# Fitting a minibinder to cytochrome C

The surface covered by this 70-residue minibinder was a mostly helical patch of cytochrome C from Sulfuricurvum, where charged side chains lay among hydrophobic ones. All structures and binding changes here were computed, not measured, and reflect how a prediction model rated each variant's interface.

Target: MGKRFLISAIAVLTLSTAASAAGQYDLKDNMLKLNTYMKTMQAGFIEGDKQKALHAAEALGVESEKLLGNEEMMRNKLPKDKAHKARIASTSAHLIADNVEIIKTSMDNVRRDTAQNAYLDIQRACMRCHNLVRDW

Starting binder: SDDELIERAFALIDELLDIAREELAHGDPDMARDILRGTARVLKKPAADDDYADRVDRVRAEIAEVRARI

Co-folded model of the target and the binder:
Amino acid sequence: MGKRFLISAIAVLTLSTAASAAGQYDLKDNMLKLNTYMKTMQAGFIEGDKQKALHAAEALGVESEKLLGNEEMMRNKLPKDKAHKARIASTSAHLIADNVEIIKTSMDNVRRDTAQNAYLDIQRACMRCHNLVRDW
Amino acid sequence: SDDELIERAFALIDELLDIAREELAHGDPDMARDILRGTARVLKKPAADDDYADRVDRVRAEIAEVRARI
Repeated sequence: MGKRFLISAIAVLTLSTAASAAGQYDLKDNMLKLNTYMKTMQAGFIEGDKQKALHAAEALGVESEKLLGNEEMMRNKLPKDKAHKARIASTSAHLIADNVEIIKTSMDNVRRDTAQNAYLDIQRACMRCHNLVRDW
Repeated sequence: SDDELIERAFALIDELLDIAREELAHGDPDMARDILRGTARVLKKPAADDDYADRVDRVRAEIAEVRARI
């Protein structure tokens, strides 16, 4: 019994590993993940697969909040001459979350074009964030 | 609820209008224009609810005012 509880040292090593991973937050890899959710959501709309579209939309909302929703973190990651645009990123994450809610309520018994327009607004918000880091 | 989503939409609209004004002050009218287009799209949900018509009209006037400075 007591020697099984000494395996707590392995849990401490796990925490140390997690702290190291947190220090290497990779904006590019997170953007590729968000792009995968965008592609999957589009495929759901095109194929008429409601569950694919809903799952992708919800995943996009969660992941965009993690990446973009913290203004101070975004201010620290942007170049100094673009740090004032951190509010664009955090506000875009909140906009994506609101449109995910519209998609969720529009898919249940509402017109399809409302959900499609919310998807397009999510795409526009994503493109606005891309303009923060690229000329094209 | 719809009322909660509409109030979140107005809060986002206020943020977007502030950001559009800041982008104009920083000399980025193309970004300001894109943000104003997004603001108008956020307004669609509140605009569908007659209970919010007066607030919607005031937001439309604000969008037009900022757009005219571009």

The binder's first helix ran along the target from H84 to D98, and its second reached D121, R124 and R128. Each mutant was compared with the design it was made from, the best so far, called the parent.

## Charged side chains on both helices

R41Y, in the second helix, was a far poorer predicted binder. The arginine had rested against target D121 and R124, forming a salt bridge with the aspartate. Tyrosine cannot supply that charge, which may be why the mutant had no reliable placement.

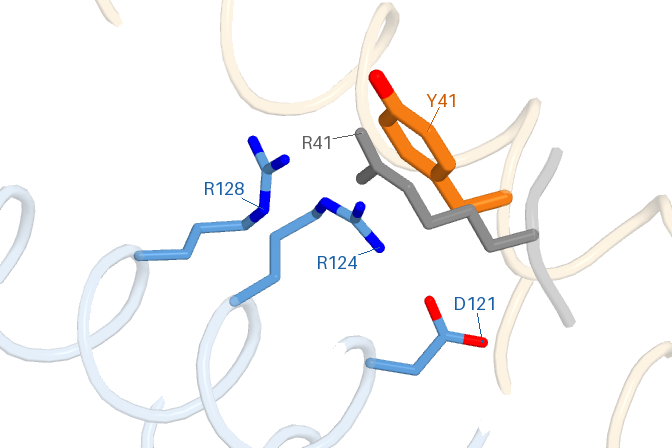
R41Y near target D121, R124 and R128, with the old side chain gray, the new one orange and target residues blue. These views use one predicted model apiece and draw its polar contacts as dashes; some don't hold up in repeat predictions, and the text doesn't count them.

E23V, in the first helix, sent computed binding sharply down. Valine removed the carboxylate that had paired with K85 in a target loop, and the binder's position became uncertain.

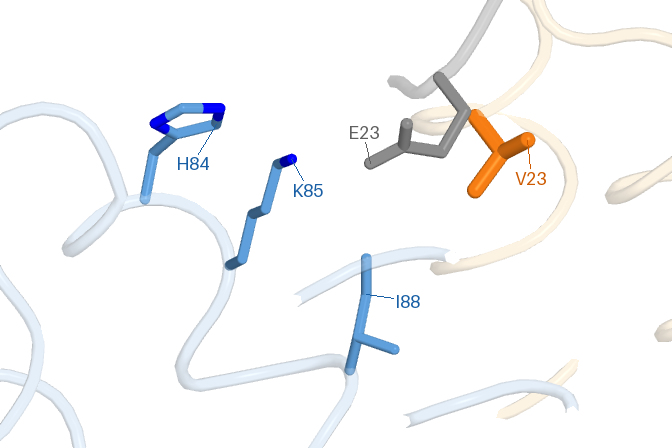
E23V beside target H84, K85 and I88.

D18R was expected to hurt badly. This first-helix aspartate had only grazed target R87, but an arginine there could repel it. No trustworthy pose emerged to confirm that.

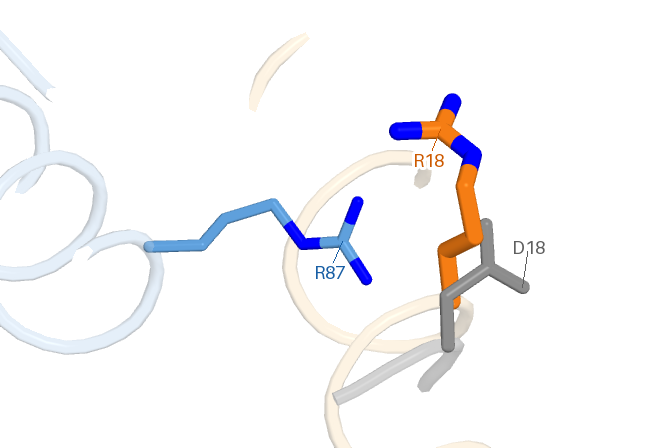
D18R with target R87.

E22M, a turn along, was predicted to weaken binding greatly. Neutral methionine could not replace the glutamate's salt bridge to target R87, a plausible reason the complex was left unresolved.

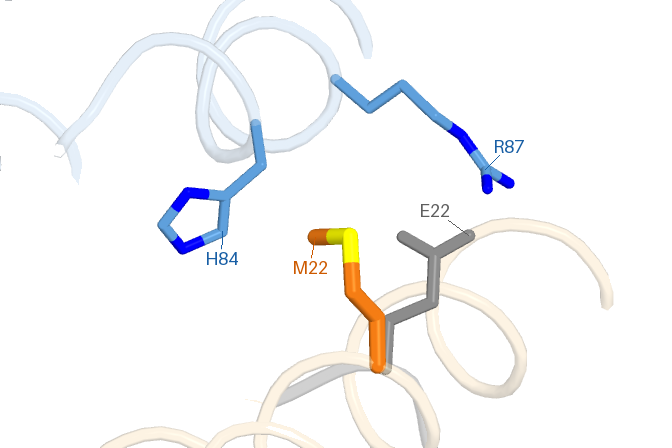
E22M laid onto the parent's pose, near target H84 and R87.

## The second helix and the target's loops

K45Y gave a better predicted binder and became the parent. The lysine had made no lasting contact, whereas tyrosine lay against target I102 and T114, probably giving them a broad surface to pack on. The first helix gained too: binder D2 paired with target R111, and binder L5 met E101 and I102.

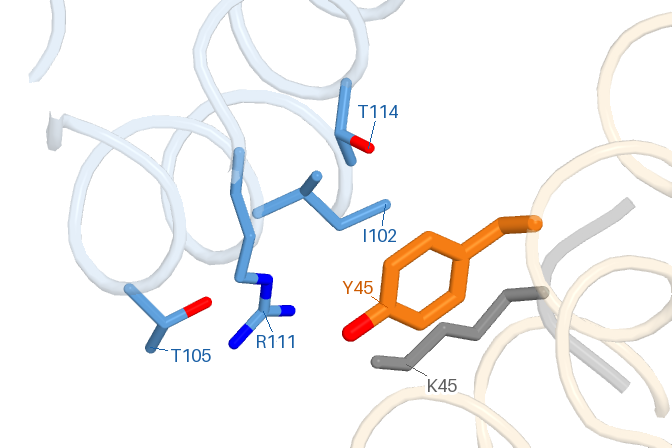
K45Y among target I102, T105, R111 and T114.

With D34Q, computed binding went down. The second-helix aspartate had formed a salt bridge with target R128, while neutral glutamine only brushed R128 and N131. Binder M31 gained target L132, but first-helix contacts with T91 and I88 were lost.

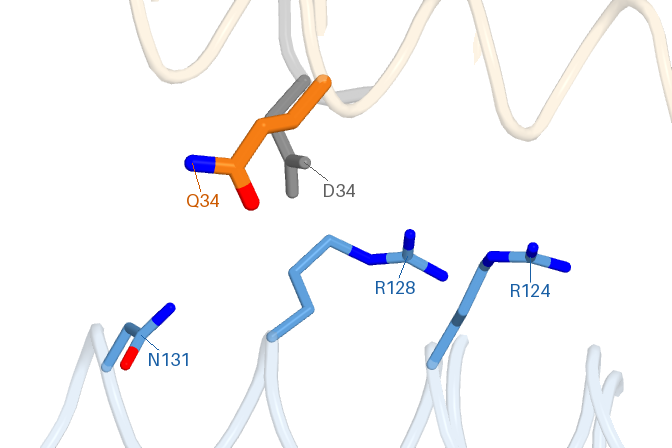
D34Q near target R124, R128 and N131.

E23R was a much poorer predicted binder. In this parent, the glutamate both paired with target K85 and leaned on I88. Reversing its charge presumably turned attraction into repulsion, and no dependable pose remained.

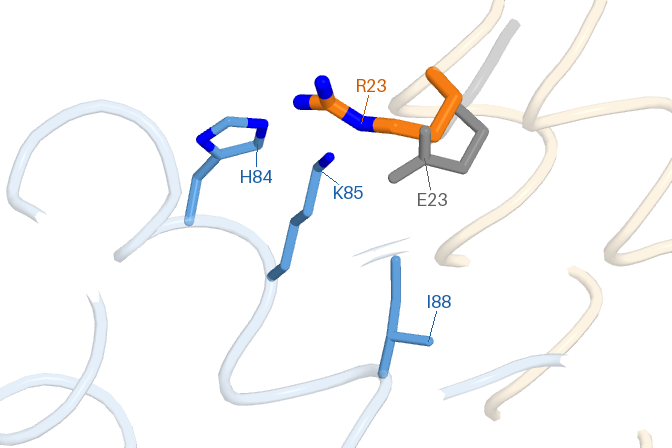
E23R beside target H84, K85 and I88.

Y45D was expected to hurt severely. It replaced the ring covering target I102 and T114 with a short, charged group that is costly to bury, and the binder could no longer be placed with confidence.

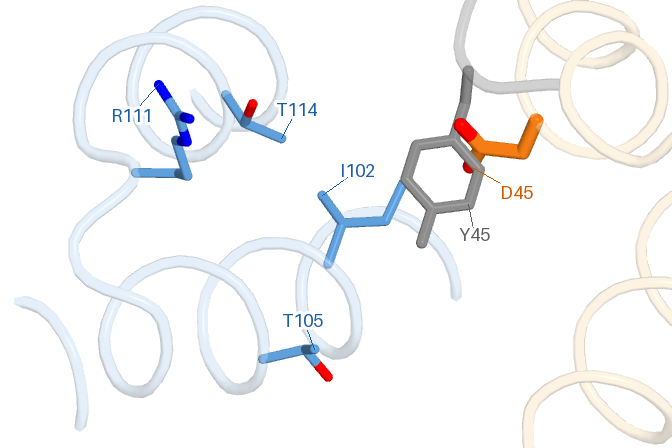
Y45D among target I102, T105, R111 and T114.

## Around target T91, L95 and I102

L16M left predicted binding about level and was not kept. In the middle of the first helix, leucine had touched target T91, and methionine reached L95 instead. Binder L12 meanwhile lost its packing against H94 and D98.

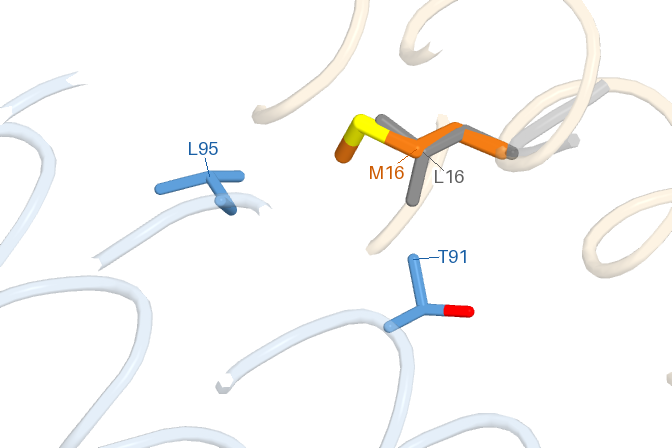
L16M with target T91 and L95.

L16G was predicted to weaken binding. Glycine gave up the contact with target T91, and the distant salt bridges from binder D2 and R41 also vanished. Since methionine was tolerated, the position probably needed hydrophobic bulk or a residue that supports a helix.

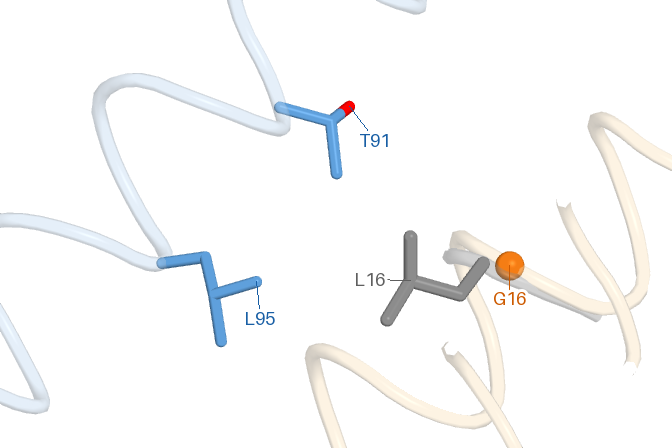
L16G with target T91 and L95.

Y45E drove computed binding far down. Glutamate left target I102 and T114 and scarcely reached R111, while the contacts gained earlier by binder D2 and L5 disappeared. Lysine, aspartate and glutamate had now all trailed tyrosine, suggesting that this site preferred a ring to either charge.

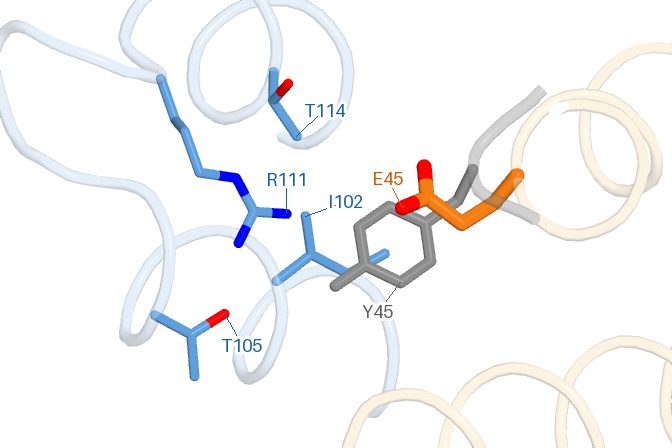
Y45E among target I102, T105, R111 and T114.

## Around target K85 and R128

E23P made a far poorer predicted binder. Proline held neither target K85 nor I88, and nearby binder H26 and D28 lost H84 and K85, respectively. Proline may have distorted the helix, but what all three replacements here shared was the loss of negative charge.

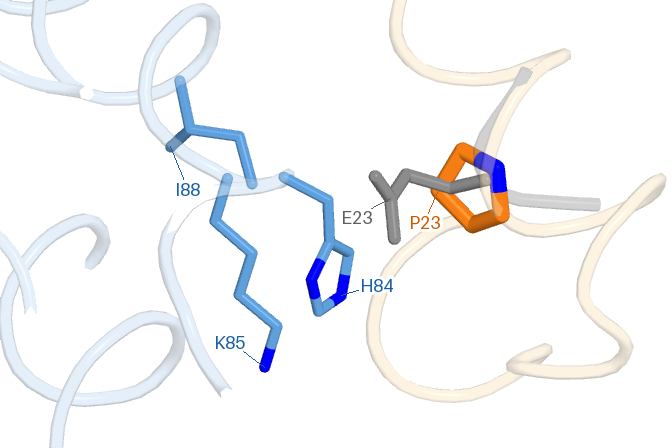
E23P beside target H84, K85 and I88.

D34W was expected to hurt. Tryptophan lay against target R128 and N131, yet this apparently did not make up for the salt bridge to R128. As with glutamine, the missing charge was the likely cost.

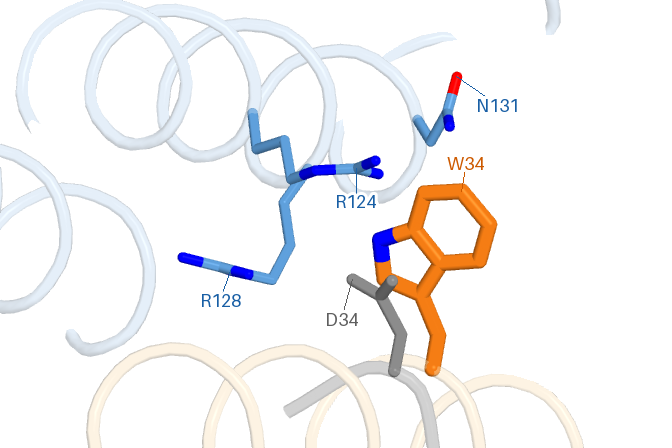
D34W near target R124, R128 and N131.

G38A raised computed binding and was carried forward. Both residues only skimmed target R128. Binder E15 swapped its salt bridge to R87 for a hydrogen bond to H94, and binder E23 and I35 slipped off I88. These contacts do not explain the gain, though alanine may have steadied the second helix.

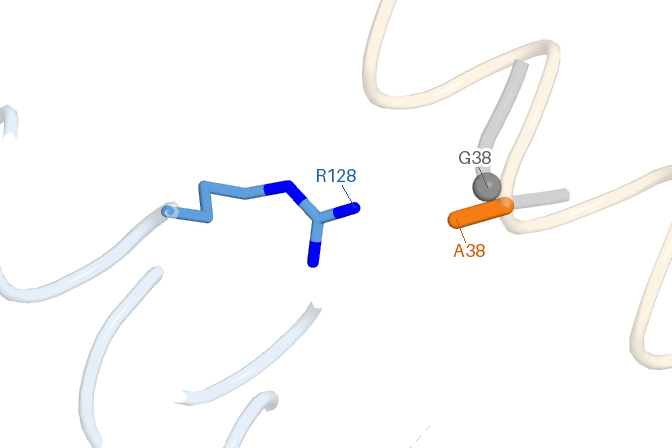
G38A with target R128.

## Around target L95, D98 and D121

V42L was predicted to strengthen binding and joined the parent. Valine had no consistent partner, while the longer leucine just reached from the second helix to target L95 and I102, perhaps filling a hydrophobic gap. Binder E15 switched back to target R87 and binder E23 regained I88, although binder H26 left H84.

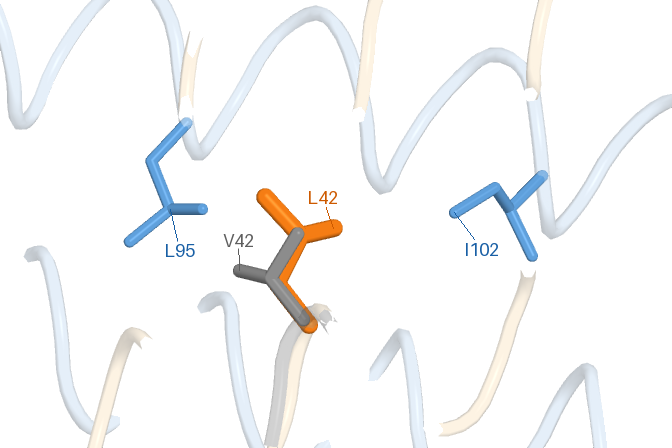
V42L with target L95 and I102.

R8N lowered computed binding. The long first-helix arginine had formed a salt bridge with target D98, which the shorter, neutral asparagine hardly reached. A new contact between binder L5 and target T105 evidently did not compensate.

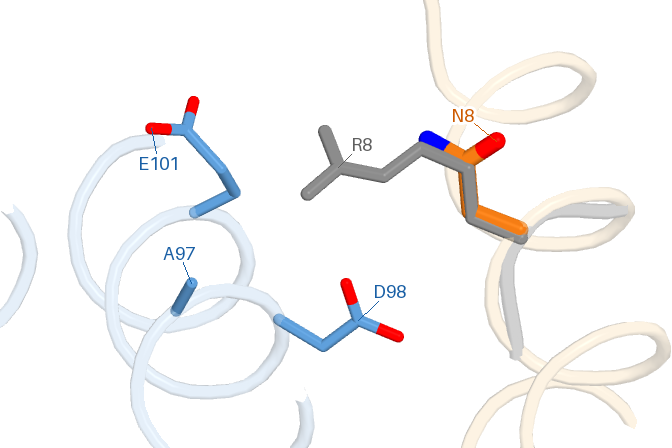
R8N near target A97, D98 and E101.

R41Y, repeated on the current parent, was again a far poorer predicted binder, with no credible pose. Arginine sat close to the like charges of target R124 and R128, but its pairing with D121 seemed to outweigh any repulsion.

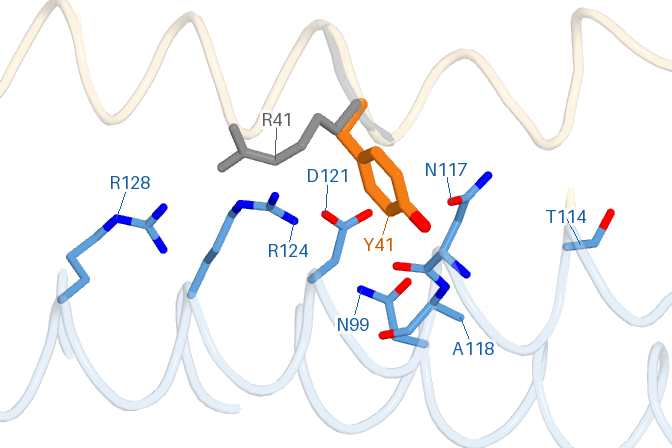
R41Y laid onto the parent's pose, near target residues including D121, R124 and R128.

## The first helix beside target R87

I19V was expected to help and was kept. Isoleucine had touched target R87, I88 and T91, while valine, one carbon smaller, retained only R87. Binder E15 also lost its salt bridge to R87, so the contacts leave this improvement unexplained.

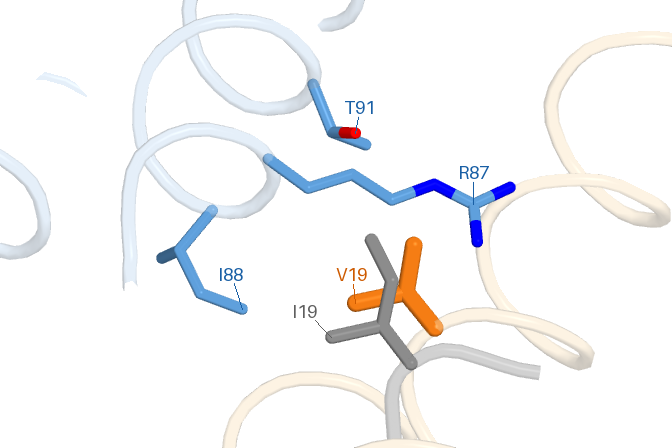
I19V beside target R87, I88 and T91.

With E15G, computed binding fell steeply. The glutamate had rested on target T91, whereas glycine made only glancing contact with R87. The parent already lacked a salt bridge here, so lost packing or a more flexible helix was the likelier cause.

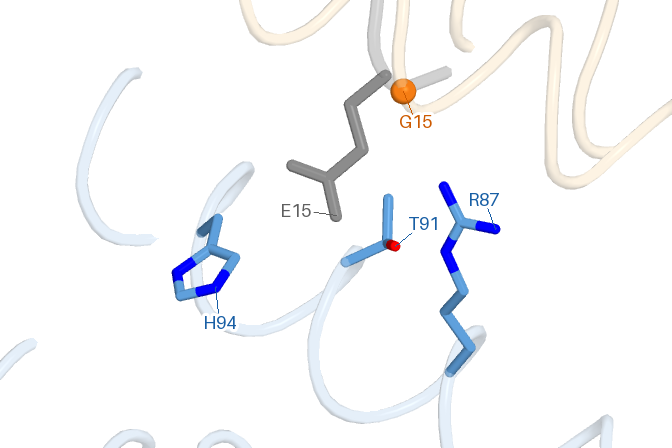
E15G near target R87, T91 and H94.

## The whole interface

The best design combined I19V, G38A, V42L and K45Y, and was a far better predicted binder than the start, with a confidently modelled interface.

Final binder: SDDELIERAFALIDELLDVAREELAHGDPDMARDILRATARLLKYPAADDDYADRVDRVRAEIAEVRARI

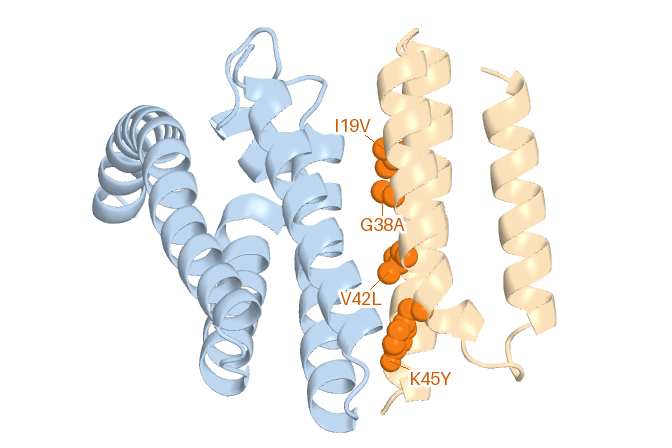
The final complex, with the target pale blue, the binder pale orange and side chains that differ from the start as orange spheres.

The predictions favored a binder that answered this target's charges. That meant acids at binder positions 18 and 22 for target R87, at 23 for K85 and at 34 for R128, with arginines at 8 and 41 for D98 and D121. Every tested mutation that removed or reversed one of these charges was expected to hurt.

For packing, they favored tyrosine at binder position 45 against target I102 and T114, leucine at 42 against L95, glutamate at 15 against T91, and leucine or methionine at 16. Bigger was not always preferred, since valine beat isoleucine at 19. The choices to avoid were a charged residue at 45, proline at 23, and glycine within the helices, which trailed the alternatives at 15 and 16 and gave way to alanine at 38.